Client: The target is a THAP4-like heme-binding beta-barrel domain-containing protein: MDADQLAVAVPGLKRVARPARLAGGLAGLWRGDAVDVAGQHFEPTFFVAGGQLRRVEYAAVTTAADDHGTAAFAALLDWGRRAWGRERLVRDVGSLQASEIASWTVADDLDVYLQRAQTPREASVRLVYKLRQLKDGSEL

The starting binder is a nanobody: QLQLVESGGGLVQAGGSMRLSCAASGSVSFIRSGWHRQAPGKQRELVAAIGRRSTNYDDSVKGRFTISRDNTKNTVYLQMNSLKVEDTAVYYCARWGLLRLPEPYWGQGTQVTVSS

Folding the sequences together gives this model.
Amino acid sequence: MDADQLAVAVPGLKRVARPARLAGGLAGLWRGDAVDVAGQHFEPTFFVAGGQLRRVEYAAVTTAADDHGTAAFAALLDWGRRAWGRERLVRDVGSLQASEIASWTVADDLDVYLQRAQTPREASVRLVYKLRQLKDGSEL
Amino acid sequence: QLQLVESGGGLVQAGGSMRLSCAASGSVSFIRSGWHRQAPGKQRELVAAIGRRSTNYDDSVKGRFTISRDNTKNTVYLQMNSLKVEDTAVYYCARWGLLRLPEPYWGQGTQVTVSS
């Protein structure tokens, strides 16, 4: 799906003035309206490379400061398990920093990552959809 | 305005077979389709999923259930063989379109009842 098709198909899509850039030529060109998933509010950013949508990042609009996003992560993990089955989970927990990543390979061309990160100052919960390009031209 | 139309459910004797269908109205392309089920008193759980080139099955149904797809009809199927009473549940079609990424489109559910 190209950027023009995306803008027509996703209501409320707004162009980002200074897009974030990621490896592989990814540019976070579009911001969508907040959405609710498993009781959590997310703002999506749509990343395009070579004119094609390749990645969507859903960043939590709010996190519960007193639990550093732990309840949100647990709810989203349960939601992901119901949607895609058993996750791969990696934790790295220190006294001042924590990281949890649950992942699913949900299709030939789609990986989903649920991430919680915590530092002494802040915490974040993020849901990431990574779209792989199919080599035989069977693109979405 | 997309709708998923599930069909094929009903009552079947243990050891029997049943085929579920899930047709999509409109021209939406799906990157993943699947079947989930919800047994009485339990949460909805994944049964089988099909991507463009791969399939995935819950361990409890491997060897008995087969998911398949007909792209010309925009329809996904679940063939259920050697049915057990434990397979009794409401079966939901779930299909993921690129344009609605965090949430799939869900069917309304179809009851499958396996009698002993």
């Amino acid at each position: 799906m190209d950027a023009d098709q995306l803008a027509v198909a996703v209501p409320g899509l707004k162009r980002v003035a200074r897009p974030a850039r990621l490896a592989g030529g990814l540019a976070g060109l579009w911001r969508g309206d907040a959405v609710d998933v498993a009781g959590q509010h997310f703002e999506p950013t749509f990343f395009v490379a070579g004119g094609q949508l390749r990645r969507v990042e859903y960043a939590a609009v709010t996190t519960a400061a007193d639990d550093h996003g732990t309840a949100a992560f647990a709810a989203l993990l349960d939601w992901g398990r119901r949607a895609w089955g058993r996750e791969r989970l990696v934790r790295d927990v220190g006294s001042l920093q924590a990281s949890e990543i649950a992942s699913w390979t949900v299709a030939d061309d789609l990986d989903v990552y649920l991430q919680r990160a915590q530092t002494p100052r802040e915490a974040s919960v993020r849901l990431v959809y990574k779209l792989r390009q199919l080599k035989d031209g069977s693109e979405l | 305005q997309l709708q998923l139309v599930e069909s094929g459910g009903g009552l079947v004797q243990a050891g029997g077979s049943m085929r579920l269908s899930c047709a999509a109205s409109g021209s939406v392309s799906f990157i993943r389709s699947g079947w989930h089920r919800q047994a009485p008193g339990k949460q909805r759980e994944l049964v089988a999923a099909i991507g463009r080139r791969s399939t995935n099955y819950d361990d409890s149904v491997k060897g008995r259930f087969t998911i398949s797809r007909d792209n010309t009809k925009n329809t996904v199927y679940l063939q259920m063989n050697s049915l057990k009473v434990e397979d009794t549940a409401v079966y939901y079609c779930a299909r993921w379109g690129l344009l609605r990424l965090p949430e799939p489109y869900w069917g309304q559910g179809t009851q499958v009842t396996v009698s002993s």

What is the site like?

Consultant: Largely hydrophobic. The target's strands supply V35, V37, Y58, V106, L110 and Y129, its helices A9, W79 and W84, and its loops M1 and the acidic D108, D109 and D136. Numbering is sequential along each chain, not by antibody convention. All structures and effects on binding here are computed, not measured.

Client: Does S29->N/G51->A/E103->N mature affinity?

Consultant: Yes, predicted affinity rises, and this becomes the reference, the design that edits build on. The start has no reliable placement. Now binder A51 rests against target A107, binder N103 grazes target V35, D36 and V37, and binder N29 has no stable partner. Removing a negative charge near target D36 may help, but no edit is isolated.

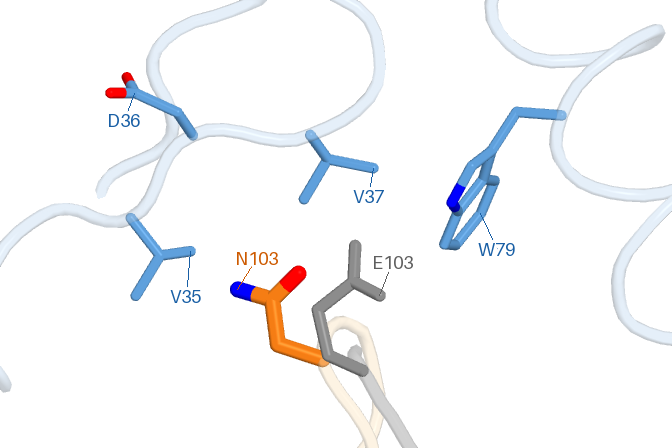
E103->N near target V35, D36 and V37, with the old side chain gray, the new orange and target residues blue. The close-ups each come from a single predicted structure, whose polar contacts are dashed; the discussion ignores those that don't recur across predictions.

Client: Is L99->D/P102->A a downgrade from the reference?

Consultant: No, a predicted upgrade, and both edits stay. Position 99 keeps target V10 but loses M1, L6 and A9, while 102 keeps only target Y58. Binder L101 gains packing with target V56 and a backbone hydrogen bond to target Y129, which may offset those losses.

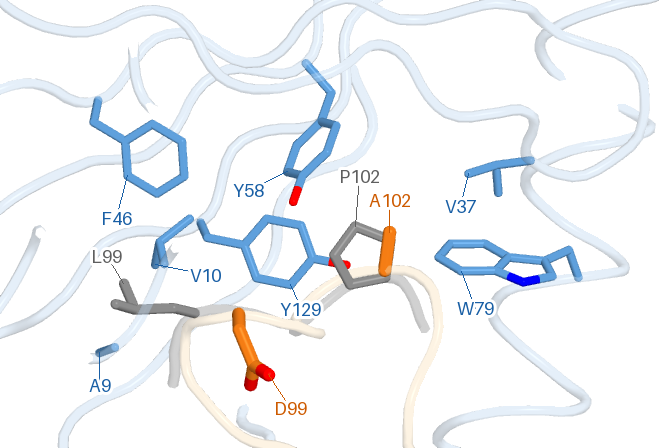
L99->D/P102->A near target A9, V10, Y58 and Y129.

Client: Does A49->V/A102->P weaken or strengthen the association?

Consultant: It weakens the modelled association, so the reference stands. Binder V49 finds no steady partner. Proline reaches target V35, V37, L127 and Y129 and takes over the backbone bond to Y129, while binder L101 bonds to target Y58 instead. These contacts don't explain the decline.

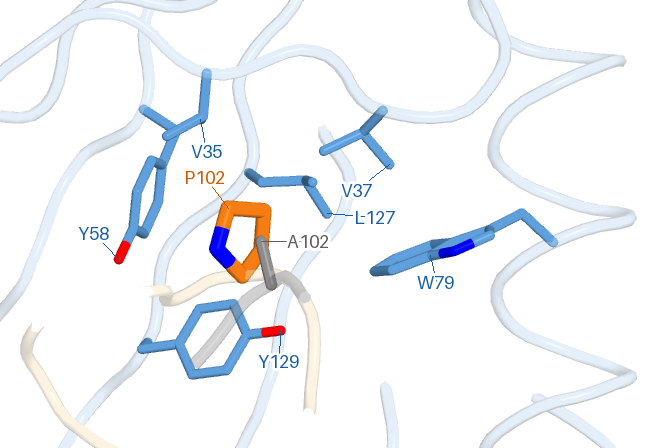
A102->P near target V35, V37, Y58 and Y129.

Client: Is R32->A/A102->P an upgrade?

Consultant: Yes, a predicted upgrade, and the new reference. Proline makes the same contacts as in the previous trial. Position 32 gives up hydrogen bonds to the target's A83 and V106 backbones and just brushes L110. Binder N29, R52 and R53 gain target M1, L140 and L134, respectively. Perhaps shedding the long arginine lets the binder settle differently.

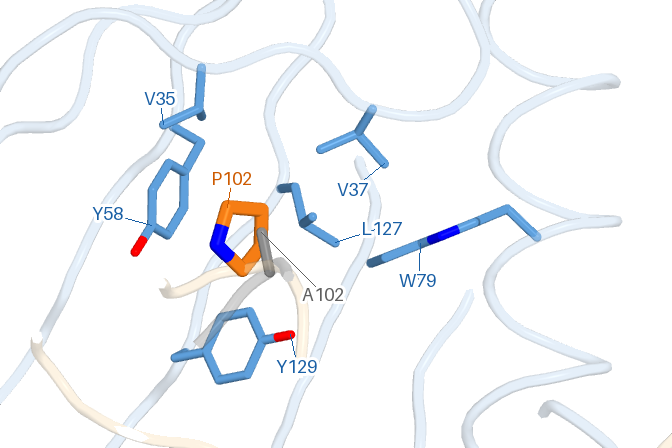
A102->P beside target V37, Y58, L127 and Y129.

Client: True or false: L101->I binds about as well as the reference.

Consultant: False; it is predicted to bind worse, so leucine stays. Isoleucine keeps the backbone bond to target Y58 and the contact with Y129, even adding target V56. Branching nearer the backbone may suit this loop poorly, though the contacts show no cause.

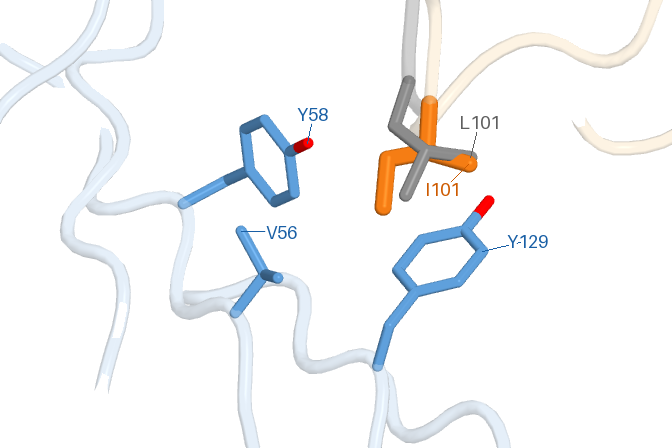
L101->I near target V56, Y58 and Y129.

Client: With I31->V/D99->L, is the complex more or less stable?

Consultant: Far less stable in the model, so neither is kept. The shorter valine nearly loses target L110 and L131. Leucine lies against target L6, A9 and V10, where aspartate only skims the surface. However, binder W96 loses target W84, and binder P102 loses target V35 and its bond to Y129. Local packing may come at the expense of the surrounding CDR3 loop.

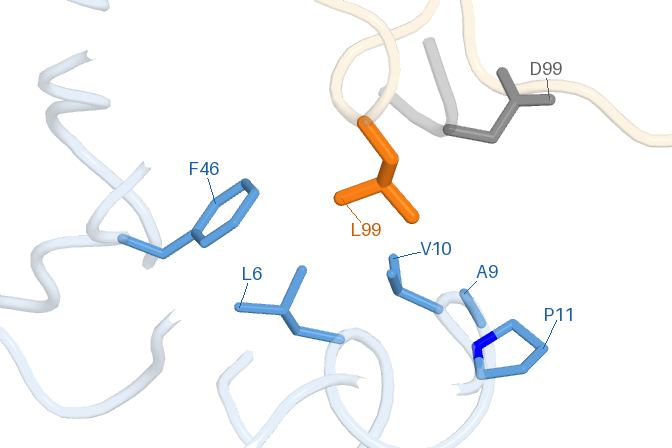
D99->L near target L6, A9, V10 and P11.

Client: Would N29->I/A32->V count as affinity maturation?

Consultant: No, predicted affinity stays flat, and the reference holds. Isoleucine meets target M1 and A9 just as asparagine does. Valine sits more firmly against target L110, and binder N56 gains a bond to the target's V106 backbone, without evident benefit.

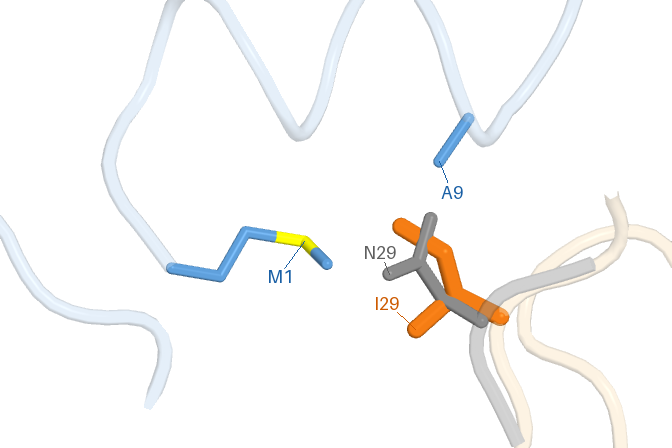
N29->I near target M1 and A9.

Client: Should N56->V be considered a downgrade?

Consultant: No, the prediction is essentially a lateral move, and it isn't adopted. A hydrogen bond to the target's T105 backbone gives way to a light touch on V106, while binder P102 gains target W79. That bond appears dispensable.

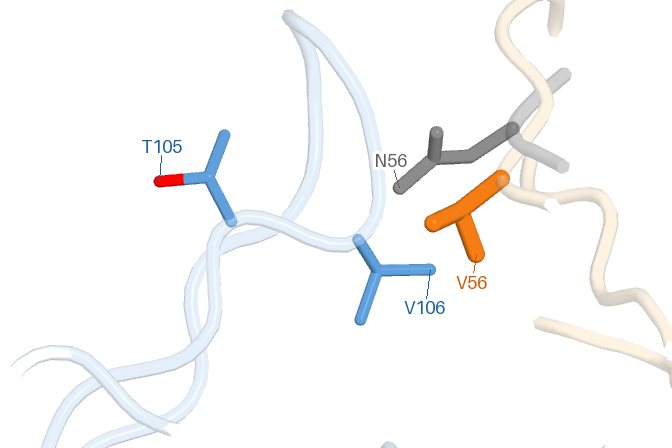
N56->V near target T105 and V106.

Client: Does D99->L/N103->Q strengthen the association or weaken it?

Consultant: It weakens it greatly, by prediction, and is dropped. In the reference, binder D99 skims target A9, V10 and P11, and binder N103 bonds to the target's D36 backbone. The variant cannot be placed reliably, so its contacts are unknown. Both trials restoring leucine at 99 fare badly, though neither isolates it.

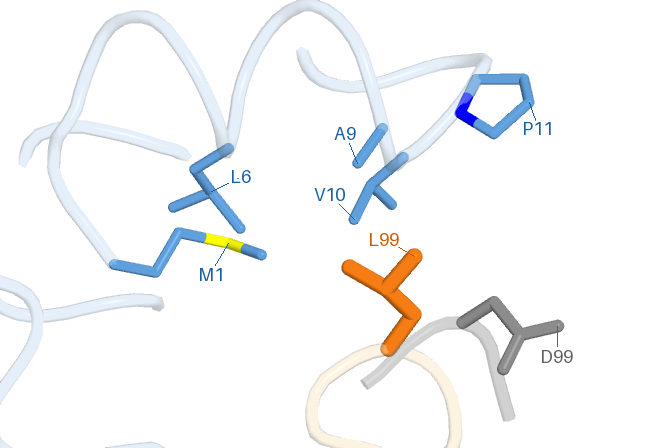
D99->L beside target M1, L6, A9 and V10.

Client: Would A32->Y/N56->F/N103->R be an upgrade?

Consultant: No, a computed downgrade, so the reference stays. Tyrosine gains packing with target W84, V106 and L110, and arginine keeps the bond to target D36 while adding V37. Phenylalanine loses the bond to target T105 and finds no replacement. The added bulk brings no net reward, but the blame can't be assigned.

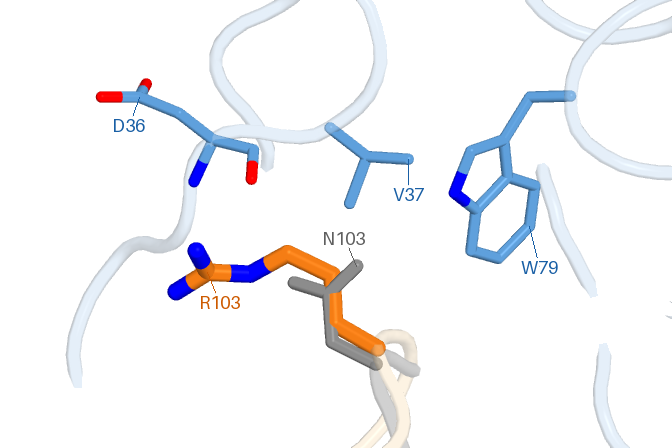
N103->R near target D36, V37 and W79.

Client: Suppose I claim R53->H/L101->W/N103->V and the reference bind about equally. True or false?

Consultant: False; it is expected to bind far worse and is discarded. No trustworthy arrangement emerges. The edits put at risk binder R53's contact with target L134, L101's fit against target Y129, and N103's bond to target D36. Tryptophan may be too large, and valine's side chain cannot hydrogen-bond.

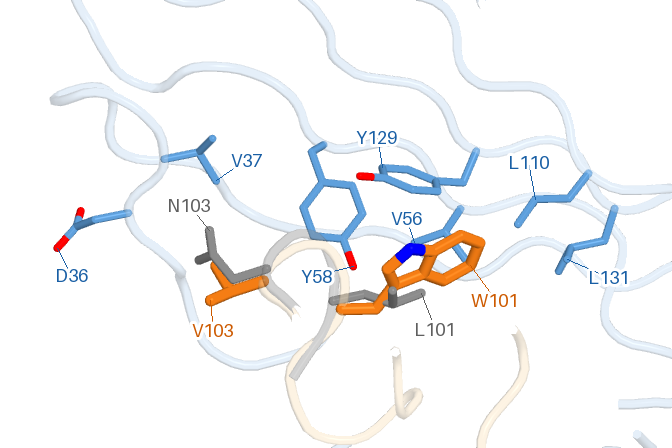
L101->W/N103->V near target D36, V37, Y58 and Y129.

Client: Would S54->R/P102->M make the complex more or less stable?

Consultant: Less stable, as modelled, so neither carries forward. Arginine still touches target D108 but loses serine's hydrogen bonds to D108 and D109, despite its complementary charge. Methionine reaches target F42 and W79 but loses Y129, whose bond passes to binder L101. Binder N103 also lets go of target D36. Precise geometry seems to matter more here than reach.

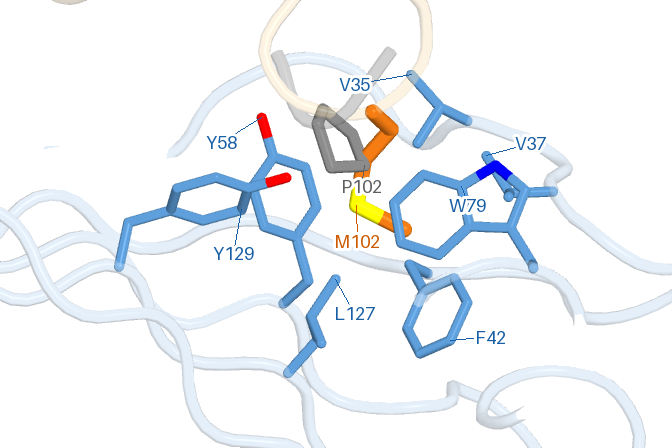
P102->M near target F42, Y58, W79 and Y129.

Client: Is W96->M/L101->F affinity-maturing?

Consultant: No, it sharply erodes predicted affinity and is set aside. In the reference, binder W96 lies against target W84 and binder L101 against target Y129; the variant's placement is uncertain. Losing an aromatic pairing or crowding position 101 could each be responsible.

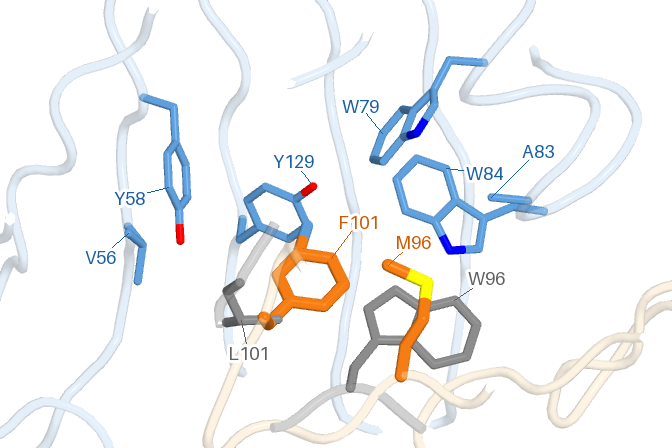
W96->M/L101->F near target Y58, W84 and Y129.

Client: Is D99->E/L101->I/P102->S a step down from the reference?

Consultant: Yes, a large predicted downgrade, also discarded, with no dependable structure to inspect. Isoleucine is already unfavorable alone. Serine removes the ring that sits among target V35, V37, Y58, L127 and Y129, and may loosen the loop. Glutamate's share is unknown.

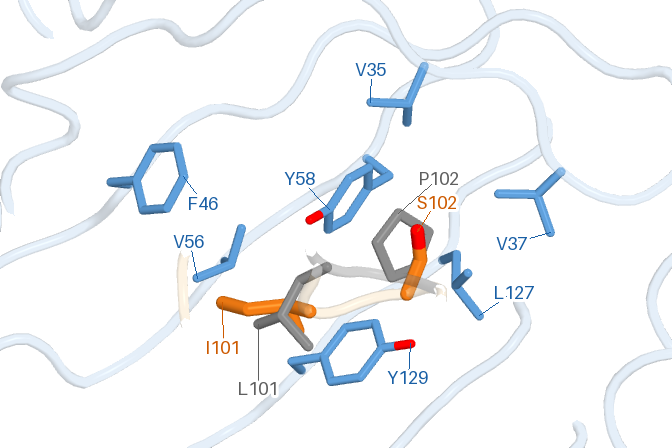
L101->I/P102->S near target V37, V56, Y58 and Y129.

Client: What does A32->M/N56->Y/P102->W do to the association?

Consultant: It is predicted to weaken it severely, leaving the reference unchanged. The variant has no convincing docked position. All three side chains grow, and tryptophan plausibly overfills proline's space by target Y58 and Y129.

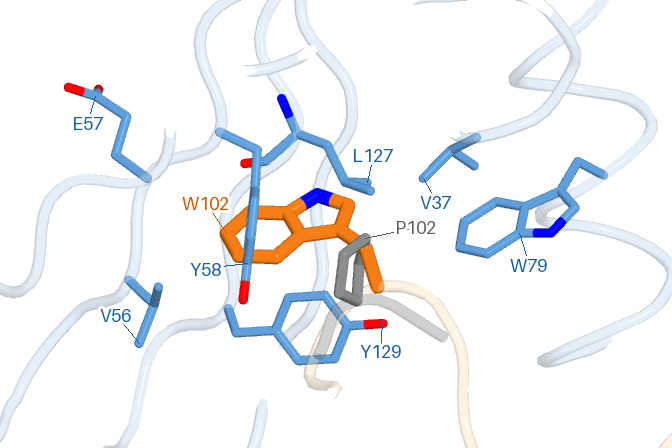
P102->W, laid onto the reference's pose, near target V37, Y58, W79 and Y129.

Client: Is A49->V alone an upgrade?

Consultant: Yes, a predicted upgrade, and it becomes the reference. Alanine hardly reaches target V106, whereas valine nestles against it, and binder N56 gains a bond to that residue's backbone. Valine probably fills a small hydrophobic gap. In its earlier trial, with binder R32 still present, it has no steady contact, so its value seems to depend on its surroundings.

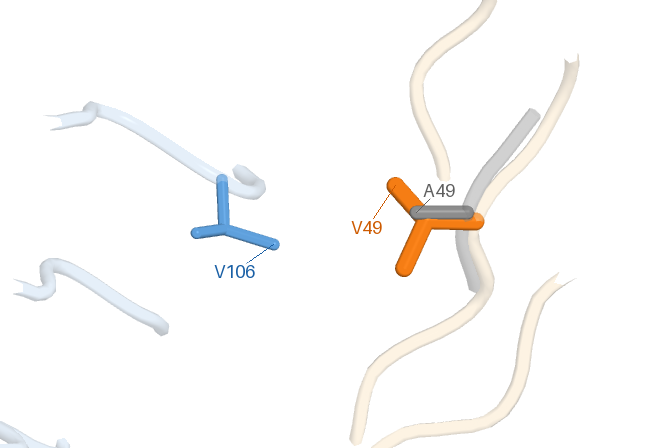
A49->V beside target V106.

Client: True or false: L98->Y/P102->N/N103->R leaves binding about the same.

Consultant: False; computed binding is worse, and the edits are not kept. Tyrosine retains target M1 and L53 but loses A9. Asparagine keeps only target V35 and Y58, without the backbone bond to Y129, and arginine loses target D36. A polar side chain probably suits proline's hydrophobic seat poorly, though all three positions lose contacts.

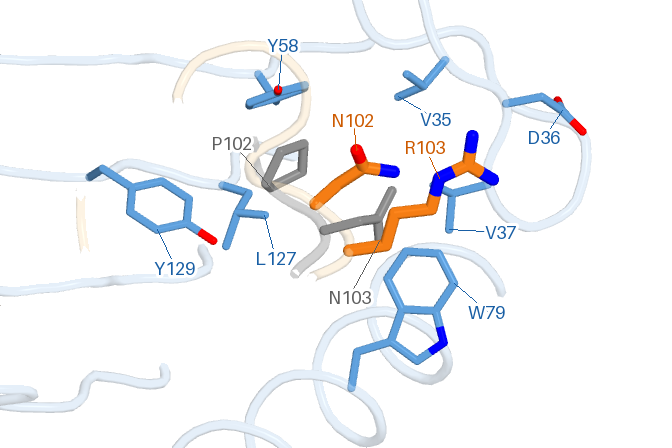
P102->N/N103->R near target V35, D36, Y58 and Y129.

Client: Which design is best overall?

Consultant: The one carrying S29->N/R32->A/A49->V/G51->A/L99->D/E103->N. It is predicted to bind far better than the start, with a confidently modelled interface: QLQLVESGGGLVQAGGSMRLSCAASGSVNFIASGWHRQAPGKQRELVAVIARRSTNYDDSVKGRFTISRDNTKNTVYLQMNSLKVEDTAVYYCARWGLDRLPNPYWGQGTQVTVSS

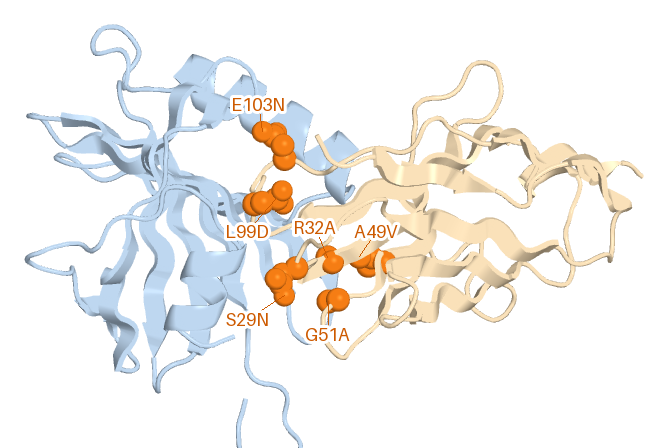
The whole final complex, with the target pale blue, the binder pale orange and side chains that differ from the start as orange spheres.

Client: What does this target want from a binder?

Consultant: The predictions favor a closely fitted, mostly hydrophobic CDR3. That means aromatic W96 against target W84 and Y129, and aliphatic L98 against target M1, A9 and L53. Binder L101 and P102 supply nonpolar packing and backbone bonds to target Y58 and Y129, respectively. Beside them, the favored residues are polar: aspartate at 99, and asparagine at 103 to bond with the target's D36 backbone.

In CDR2, they favor valine at 49 against target V106, a small hydrogen-bonding serine at 54 for target D108 and D109, and arginine at 53, which forms a salt bridge with target D136. Binder I31 adds packing with target Y129, while framework H36 and L46 meet target A83 and W84. Position 32 does well small, and 29 and 56 tolerate some change.

They argue against replacing binder L101, even with its isomer, and against combinations that restore leucine at 99 or put bulky or polar residues at 102. Extra contact alone does not reliably improve predicted binding.